Designing a minibinder for a GreA/GreB family elongation factor

The target is a GreA/GreB family transcription elongation factor from Bacteroidota, possibly a single domain of it.

Target sequence: MNNTLNPVILGKDDFKLLKQFAQTFPDNNSSETMSLAYELNRAVVVEDNELPAGSIRLNSYVKVRETTTNKEMAFSIVMPKDADIAKQRISILTPMGAALIGLCKGETVEWKMPAGIRRFKILDVWYDQEQKNS

Starting binder, 79 residues: QLAELLKALEGSPTRFAILRNFRRILRYLIENGESPSTIFTVYNLFQEFDRLYGSEDEDEEEKKIKREIEELFEKFLDN

The predicted pose of the binder on its target:
Amino acid sequence: MNNTLNPVILGKDDFKLLKQFAQTFPDNNSSETMSLAYELNRAVVVEDNELPAGSIRLNSYVKVRETTTNKEMAFSIVMPKDADIAKQRISILTPMGAALIGLCKGETVEWKMPAGIRRFKILDVWYDQEQKNS
Amino acid sequence: QLAELLKALEGSPTRFAILRNFRRILRYLIENGESPSTIFTVYNLFQEFDRLYGSEDEDEEEKKIKREIEELFEKFLDN
């Protein structure tokens, strides 16, 4: 789940790619929280050079902290074809990947789990500008 | 060991086998003190699978395994 007070801001290139992907990989419940379709429907799209500092983009490496126990986890958010459990690359289709895309360092997200809501603070976001050339 | 478990997951022929392999992988990672990031990644993949391929027609054994997976991850987070 994403906090509705935190805007989801996506760069134009990421939005186009994710929208086309979502049309070819059906997630037929756009009202579900923590789904890619849900996040795309609420996103504000800007030019890539207008993205806020610390914005989470495709291929960003993100560090989060679960706020109750302070357990920290880090992973990249990638397209499904690039997912890799051993390298902590989670698909944009996962609940956490979808919930984080377009948010910024410093924000807190809620993750609805069967036992209750867990809160994760976004501690750091890294993005390699050179990824587009390789 | 992890590579073998991931291969077994990849080769699972049914929804029930996939669920059993998710439980096995998650339990292995937690019991061996694997990184929180890897454990988190596996759990997120399970949730994606459940969202995409879950069914209201699941039998009671499938539901039980899903509950066990959730309990494993909740226990991990609480430790």

The target's site combines a hydrophobic patch (Met73, Phe75, Met96, Trp111, Phe120) with Ile85, Lys71 and Arg118 nearby. The binder meets it mainly through helices 3 and 4. All structures and outcomes here are computed, not measured, so every statement about binding is a prediction. Each design mutates the parent, the best design so far.

Binder Glu70, in helix 4, rests against target Pro114. What follows from mutating glutamate 70 to arginine?

Prediction: Computed binding goes down, and the model finds no reliable placement for the binder. The charge reversal may be responsible, though the proline contact does not explain it.

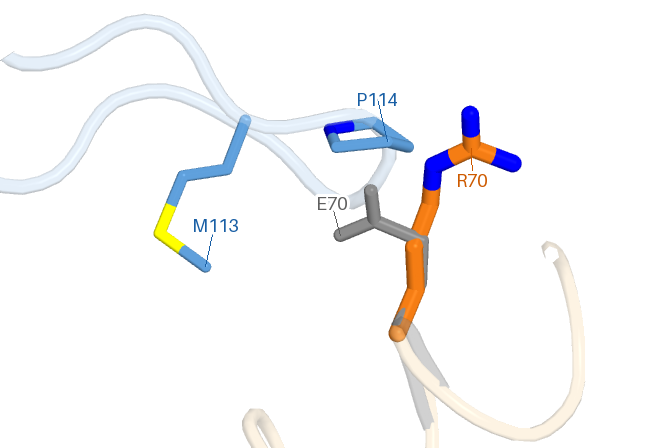
Glutamate 70 to arginine, overlaid on the parent's pose near Met113 and Pro114, with the old side chain gray, the new orange and target residues blue. Here and below, any dashes link polar atoms that lie close in one sampled model; a bond that most other predictions lack is treated as absent in the text.

Binder Phe40, in helix 3, sits among target Met73, Phe75, Met96, Trp111 and Phe120. How does phenylalanine 40 to tyrosine fare?

Prediction: This is expected to reduce affinity, and the pose becomes uncertain. The added hydroxyl probably suits these nonpolar surroundings poorly.

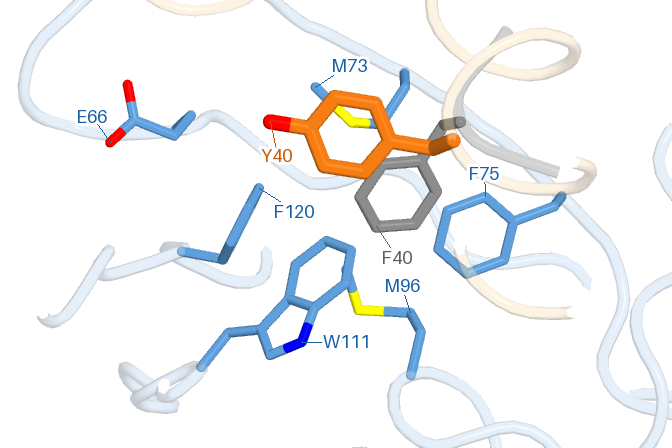
Phenylalanine 40 to tyrosine, with target Met73, Phe75, Met96, Trp111 and Phe120.

Binder Asn44, in helix 3, touches target Thr94 and hydrogen bonds to the Met96 backbone. What does asparagine 44 to glutamine do?

Prediction: Computed binding goes up, making this the parent. Gln44 keeps that bond, adds one to Thr94 and packs against Ile90, Met96 and Trp111. The extra methylene seems to supply useful reach. Binder Glu74 also gains a hydrogen bond to the target's Ala115 backbone.

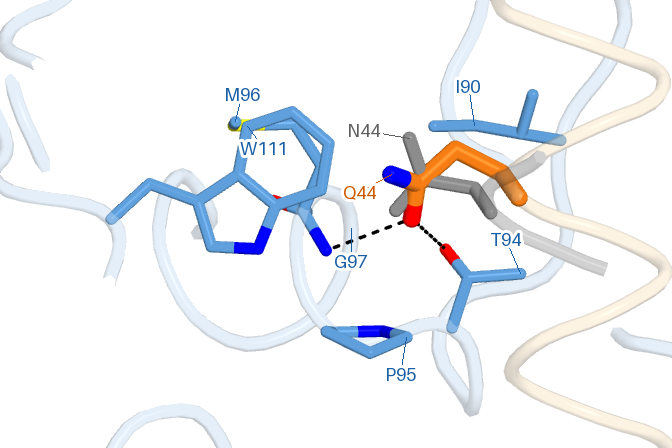
Asparagine 44 to glutamine, with target Ile90, Thr94, Met96 and Trp111.

Binder Pro36, in helix 3, leans on target Lys71. What about proline 36 to serine?

Prediction: Computed binding holds roughly steady, and the parent stays. Serine only grazes Lys71, Glu72 and Met73, while hydrogen bonds from binder Gln44 to Thr94 and binder Glu48 to Ser91 disappear. The proline apparently contributes little.

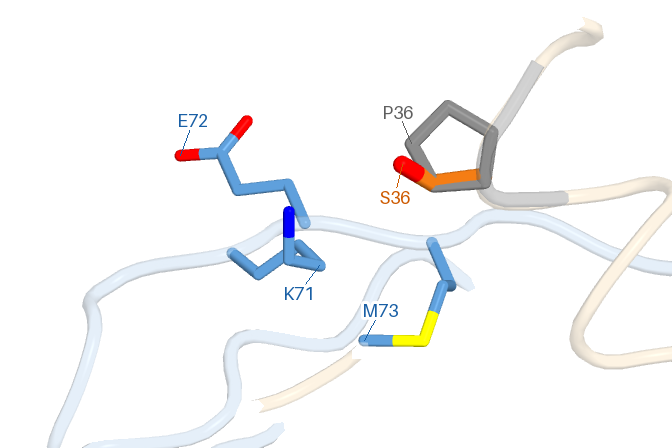
Proline 36 to serine, with target Lys71, Glu72 and Met73.

Binder Phe40 contacts target Met73, Phe75, Met96 and Trp111 in this parent. What comes of phenylalanine 40 to tryptophan?

Prediction: Computed binding falls sharply, with no dependable pose. The larger ring system probably overfills the pocket.

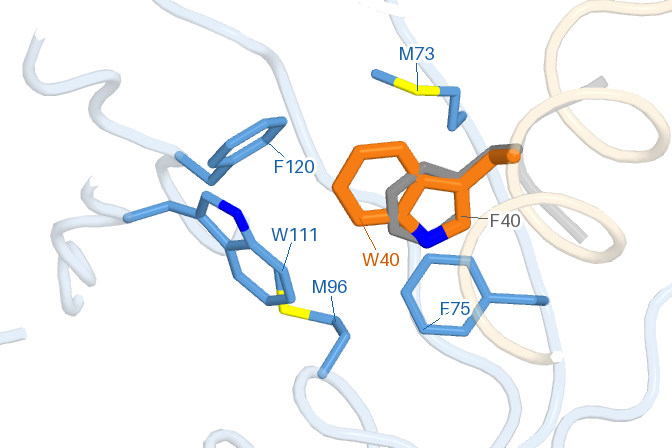
Phenylalanine 40 to tryptophan, with target Met73, Phe75, Met96 and Trp111.

Binder Leu77, in helix 4, packs against target Met113 and Arg118, and its backbone hydrogen bonds to Thr69. How does leucine 77 to tyrosine do?

Prediction: It is expected to reduce affinity greatly, and no convincing complex emerges. A long, rigid ring may not fit where leucine does.

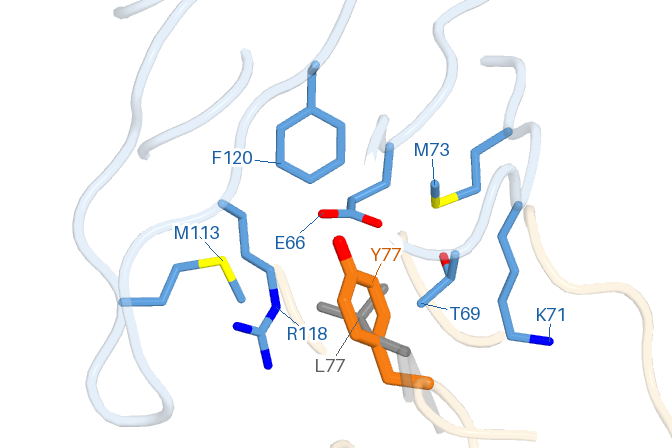
Leucine 77 to tyrosine, with target Thr69, Met113 and Arg118.

Binder Phe76, in helix 4, lies against target Lys71. What happens with phenylalanine 76 to aspartate?

Prediction: Computed binding drops steeply, leaving the placement unresolved. Aspartate could in principle pair with lysine, but covering the lysine's hydrocarbon stem may matter more.

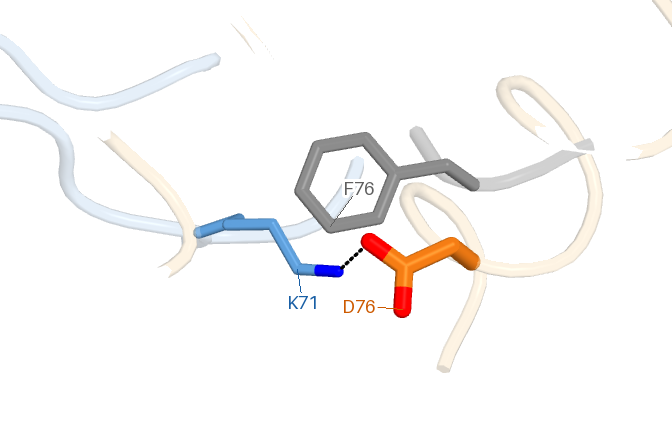
Phenylalanine 76 to aspartate, beside target Lys71.

Starting from the same contact with target Lys71, what does phenylalanine 76 to tryptophan give?

Prediction: A large rise in computed binding makes this the parent. Trp76 packs on Lys71 and adds a hydrogen bond to it through its own backbone. The broader aromatic face plausibly covers the lysine better. Binder Leu77 trades target Met113 for Glu66, and binder Glu70 leaves Pro114.

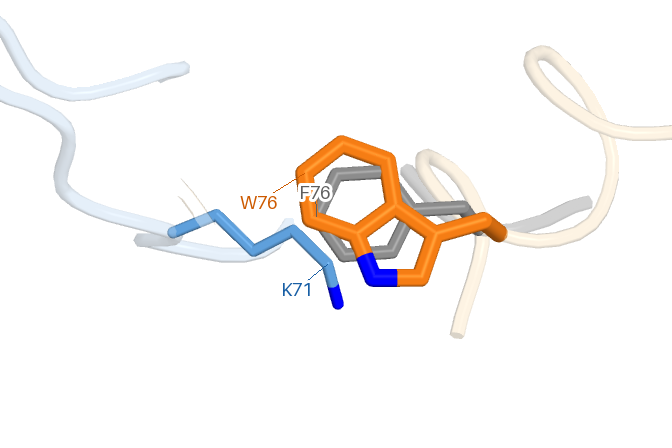
Phenylalanine 76 to tryptophan, beside target Lys71.

Binder Gln44 touches target Ile90 and Trp111 and hydrogen bonds to Thr94 and the Met96 backbone. What is the effect of glutamine 44 to threonine?

Prediction: Computed binding goes far down. Threonine still touches Thr94 and Trp111 but loses the hydrogen bonds and the Ile90 and Met96 packing. It is probably too short.

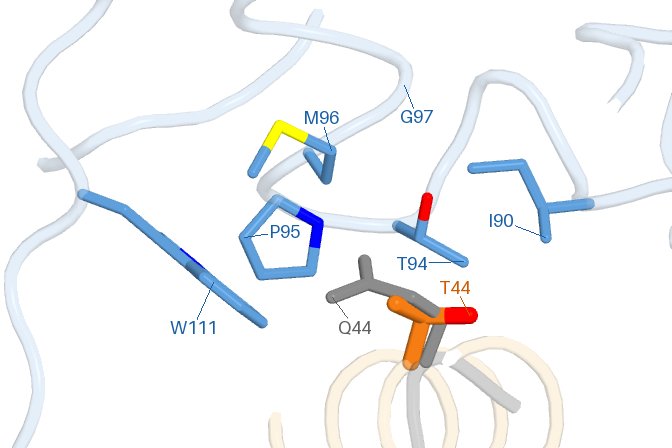
Glutamine 44 to threonine, with target Ile90, Thr94, Met96 and Trp111.

Binder Asp78, in helix 4, forms a salt bridge with target Arg118. Where does aspartate 78 to phenylalanine lead?

Prediction: A large loss of affinity is expected, and the binder has no trustworthy pose. Removing the charge pair is a likely cause.

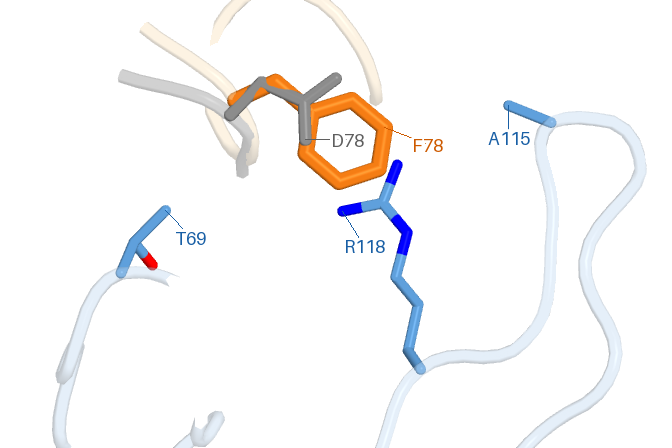
Aspartate 78 to phenylalanine, overlaid on the parent's pose near target Arg118.

Binder Leu6, in helix 1, touches target Ile85. How does leucine 6 to methionine compare?

Prediction: Computed binding goes down. Met6 makes no lasting target contact, although binder Glu70 and Phe73 pick up Pro114 and Trp111. Branched leucine may sit against Ile85 more steadily than flexible methionine.

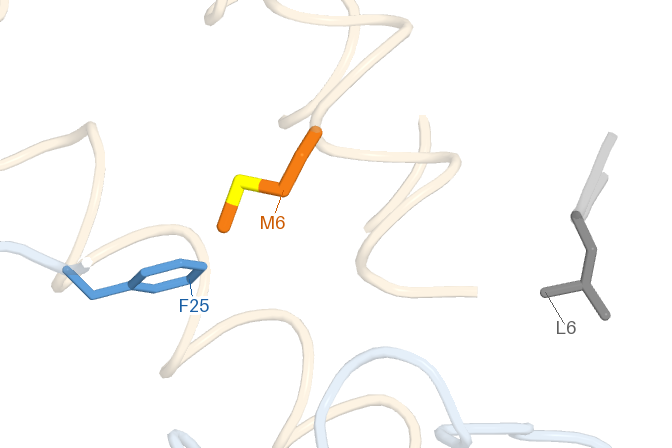
Leucine 6 to methionine, with the parent overlaid on the new pose near target Phe25.

Binder Val42, in helix 3, also touches target Ile85. What results from valine 42 to alanine?

Prediction: This is expected to enhance affinity greatly, and it becomes the parent. Alanine keeps the Ile85 contact. Binder Thr38 now reaches Ile85, Leu45 reaches Ala83 and Phe73 reaches Trp111, while Tyr43 loses Met113. The smaller, helix-favoring residue may let helix 3 settle closer.

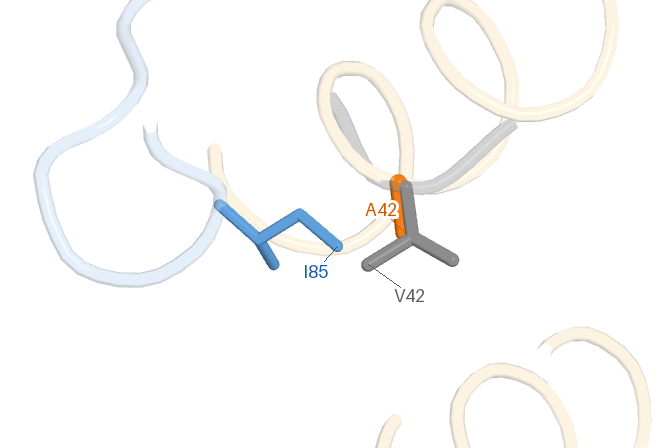
Valine 42 to alanine, beside target Ile85.

Binder Glu48, in helix 3, hydrogen bonds to target Ser91 and touches Leu93 and Thr94. What about glutamate 48 to histidine?

Prediction: Computed binding declines steeply. Histidine keeps the packing but bonds to the Leu93 backbone instead of Ser91. Binder Ser37 loses Met73 and Leu45 loses Ala83, and new contacts elsewhere do not compensate. The carboxylate's bond to Ser91 may help seat the helix.

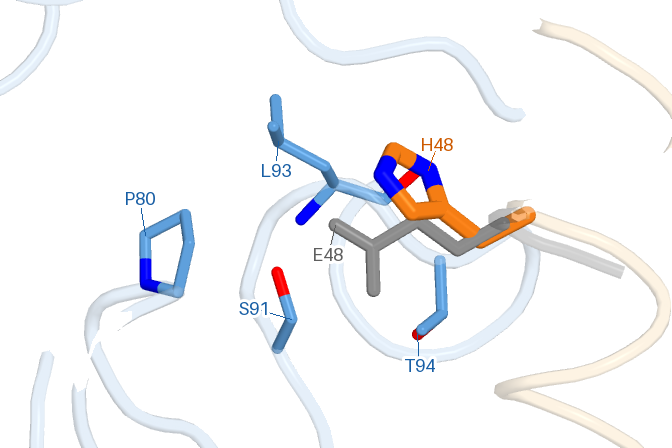
Glutamate 48 to histidine, with target Ser91, Leu93 and Thr94.

Binder Leu52, in helix 3, just brushes target Leu93. What does leucine 52 to methionine bring?

Prediction: Computed binding is essentially unchanged, so the parent is kept. Methionine packs against target Phe25 and Leu93, but binder Ser37, Arg51 and Asn79 lose contacts, perhaps cancelling the gain.

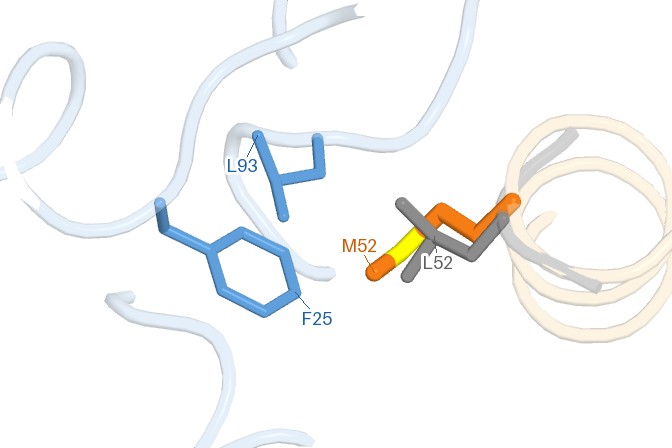
Leucine 52 to methionine, with target Phe25 and Leu93.

Binder Leu45, in helix 3, covers target Ala83 and Ile85. How does leucine 45 to asparagine turn out?

Prediction: Expect much lower affinity. Asparagine touches only Ile85 and the binder shifts, losing the Thr38 contact with Ile85 and its hydrogen bonds to target Ser91 and the Met34 backbone. A short polar group seems a poor match for this nonpolar spot.

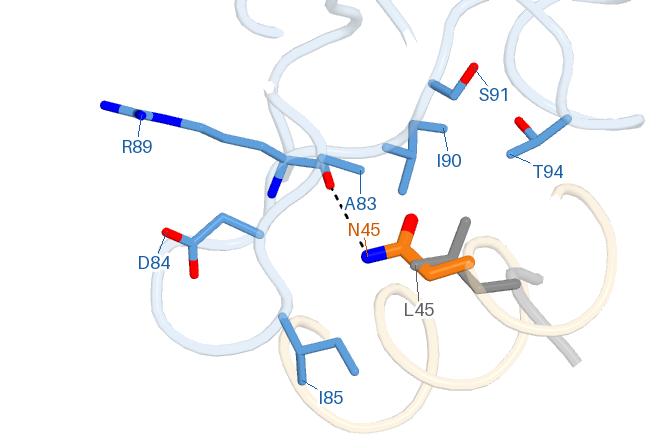
Leucine 45 to asparagine, with target Ala83, Ile85 and Ser91.

Binder Ser37, in helix 3, touches target Met73 and Gln88 and hydrogen bonds to the Ala74 backbone. What follows from serine 37 to arginine?

Prediction: Computed binding goes down heavily, and the model cannot place the binder with confidence. Arginine is probably too bulky so near the target's strand.

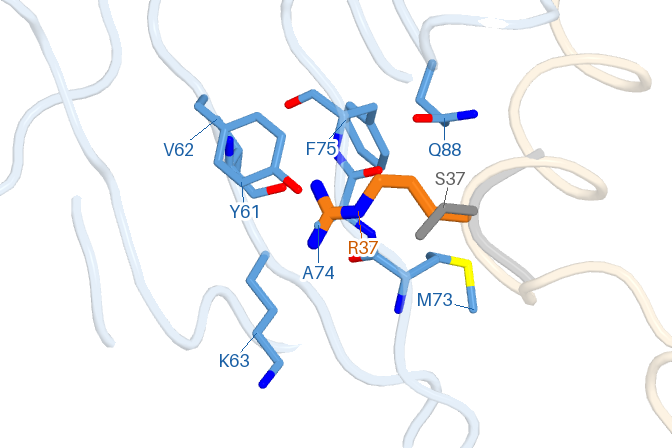
Serine 37 to arginine, overlaid on the parent's pose near target Met73, Ala74 and Gln88.

Binder Phe40 lies among target Met73, Phe75, Met96, Trp111 and Phe120. What does phenylalanine 40 to glutamine do?

Prediction: It is expected to reduce affinity severely, with no settled pose. Together with tyrosine and tryptophan, this suggests that the pocket wants a nonpolar group of phenylalanine's size.

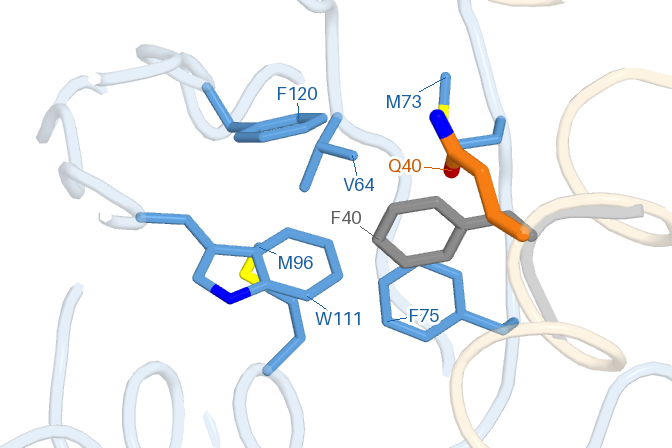
Phenylalanine 40 to glutamine, overlaid on the parent's pose among target Met73, Phe75, Met96, Trp111 and Phe120.

The best design overall carries asparagine 44 to glutamine, phenylalanine 76 to tryptophan and valine 42 to alanine. Its computed binding is far above that of the starting binder, and its interface is modeled with confidence.

Final binder: QLAELLKALEGSPTRFAILRNFRRILRYLIENGESPSTIFTAYQLFQEFDRLYGSEDEDEEEKKIKREIEELFEKWLDN

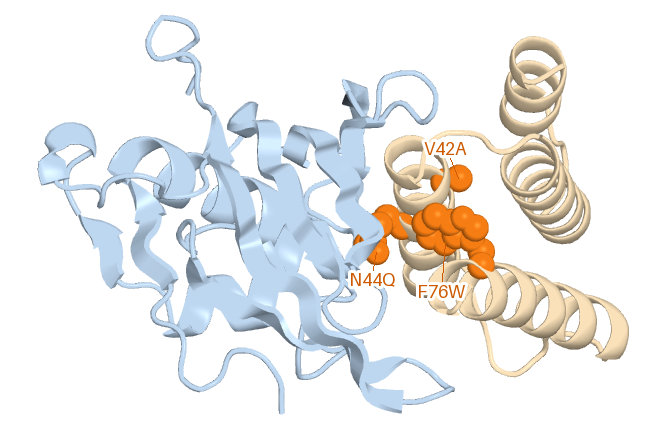
The final complex, with the target pale blue, the binder pale orange and the mutated side chains as orange spheres.

On binder helix 3, the predictions favor phenylalanine at 40 in the hydrophobic pocket and glutamine at 44, long enough to pack on target Ile90 while bonding to the Met96 backbone. Around target Ile85 they favor a small alanine at 42 and leucines at 6 and 45. Serine at 37 and glutamate at 48 supply hydrogen bonds to the target's Ala74 backbone and Ser91. On helix 4 they favor tryptophan at 76 against target Lys71, leucine at 77, aspartate at 78 paired with Arg118, and glutamate over arginine at 70.

Binder positions 36 and 52 tolerate the mutations tried, with no predicted gain. The predictions argue against enlarging 37, 40 or 77, shortening 44, placing polar groups at 40 or 45, putting an acid at 76, and giving up the acids at 48 and 78.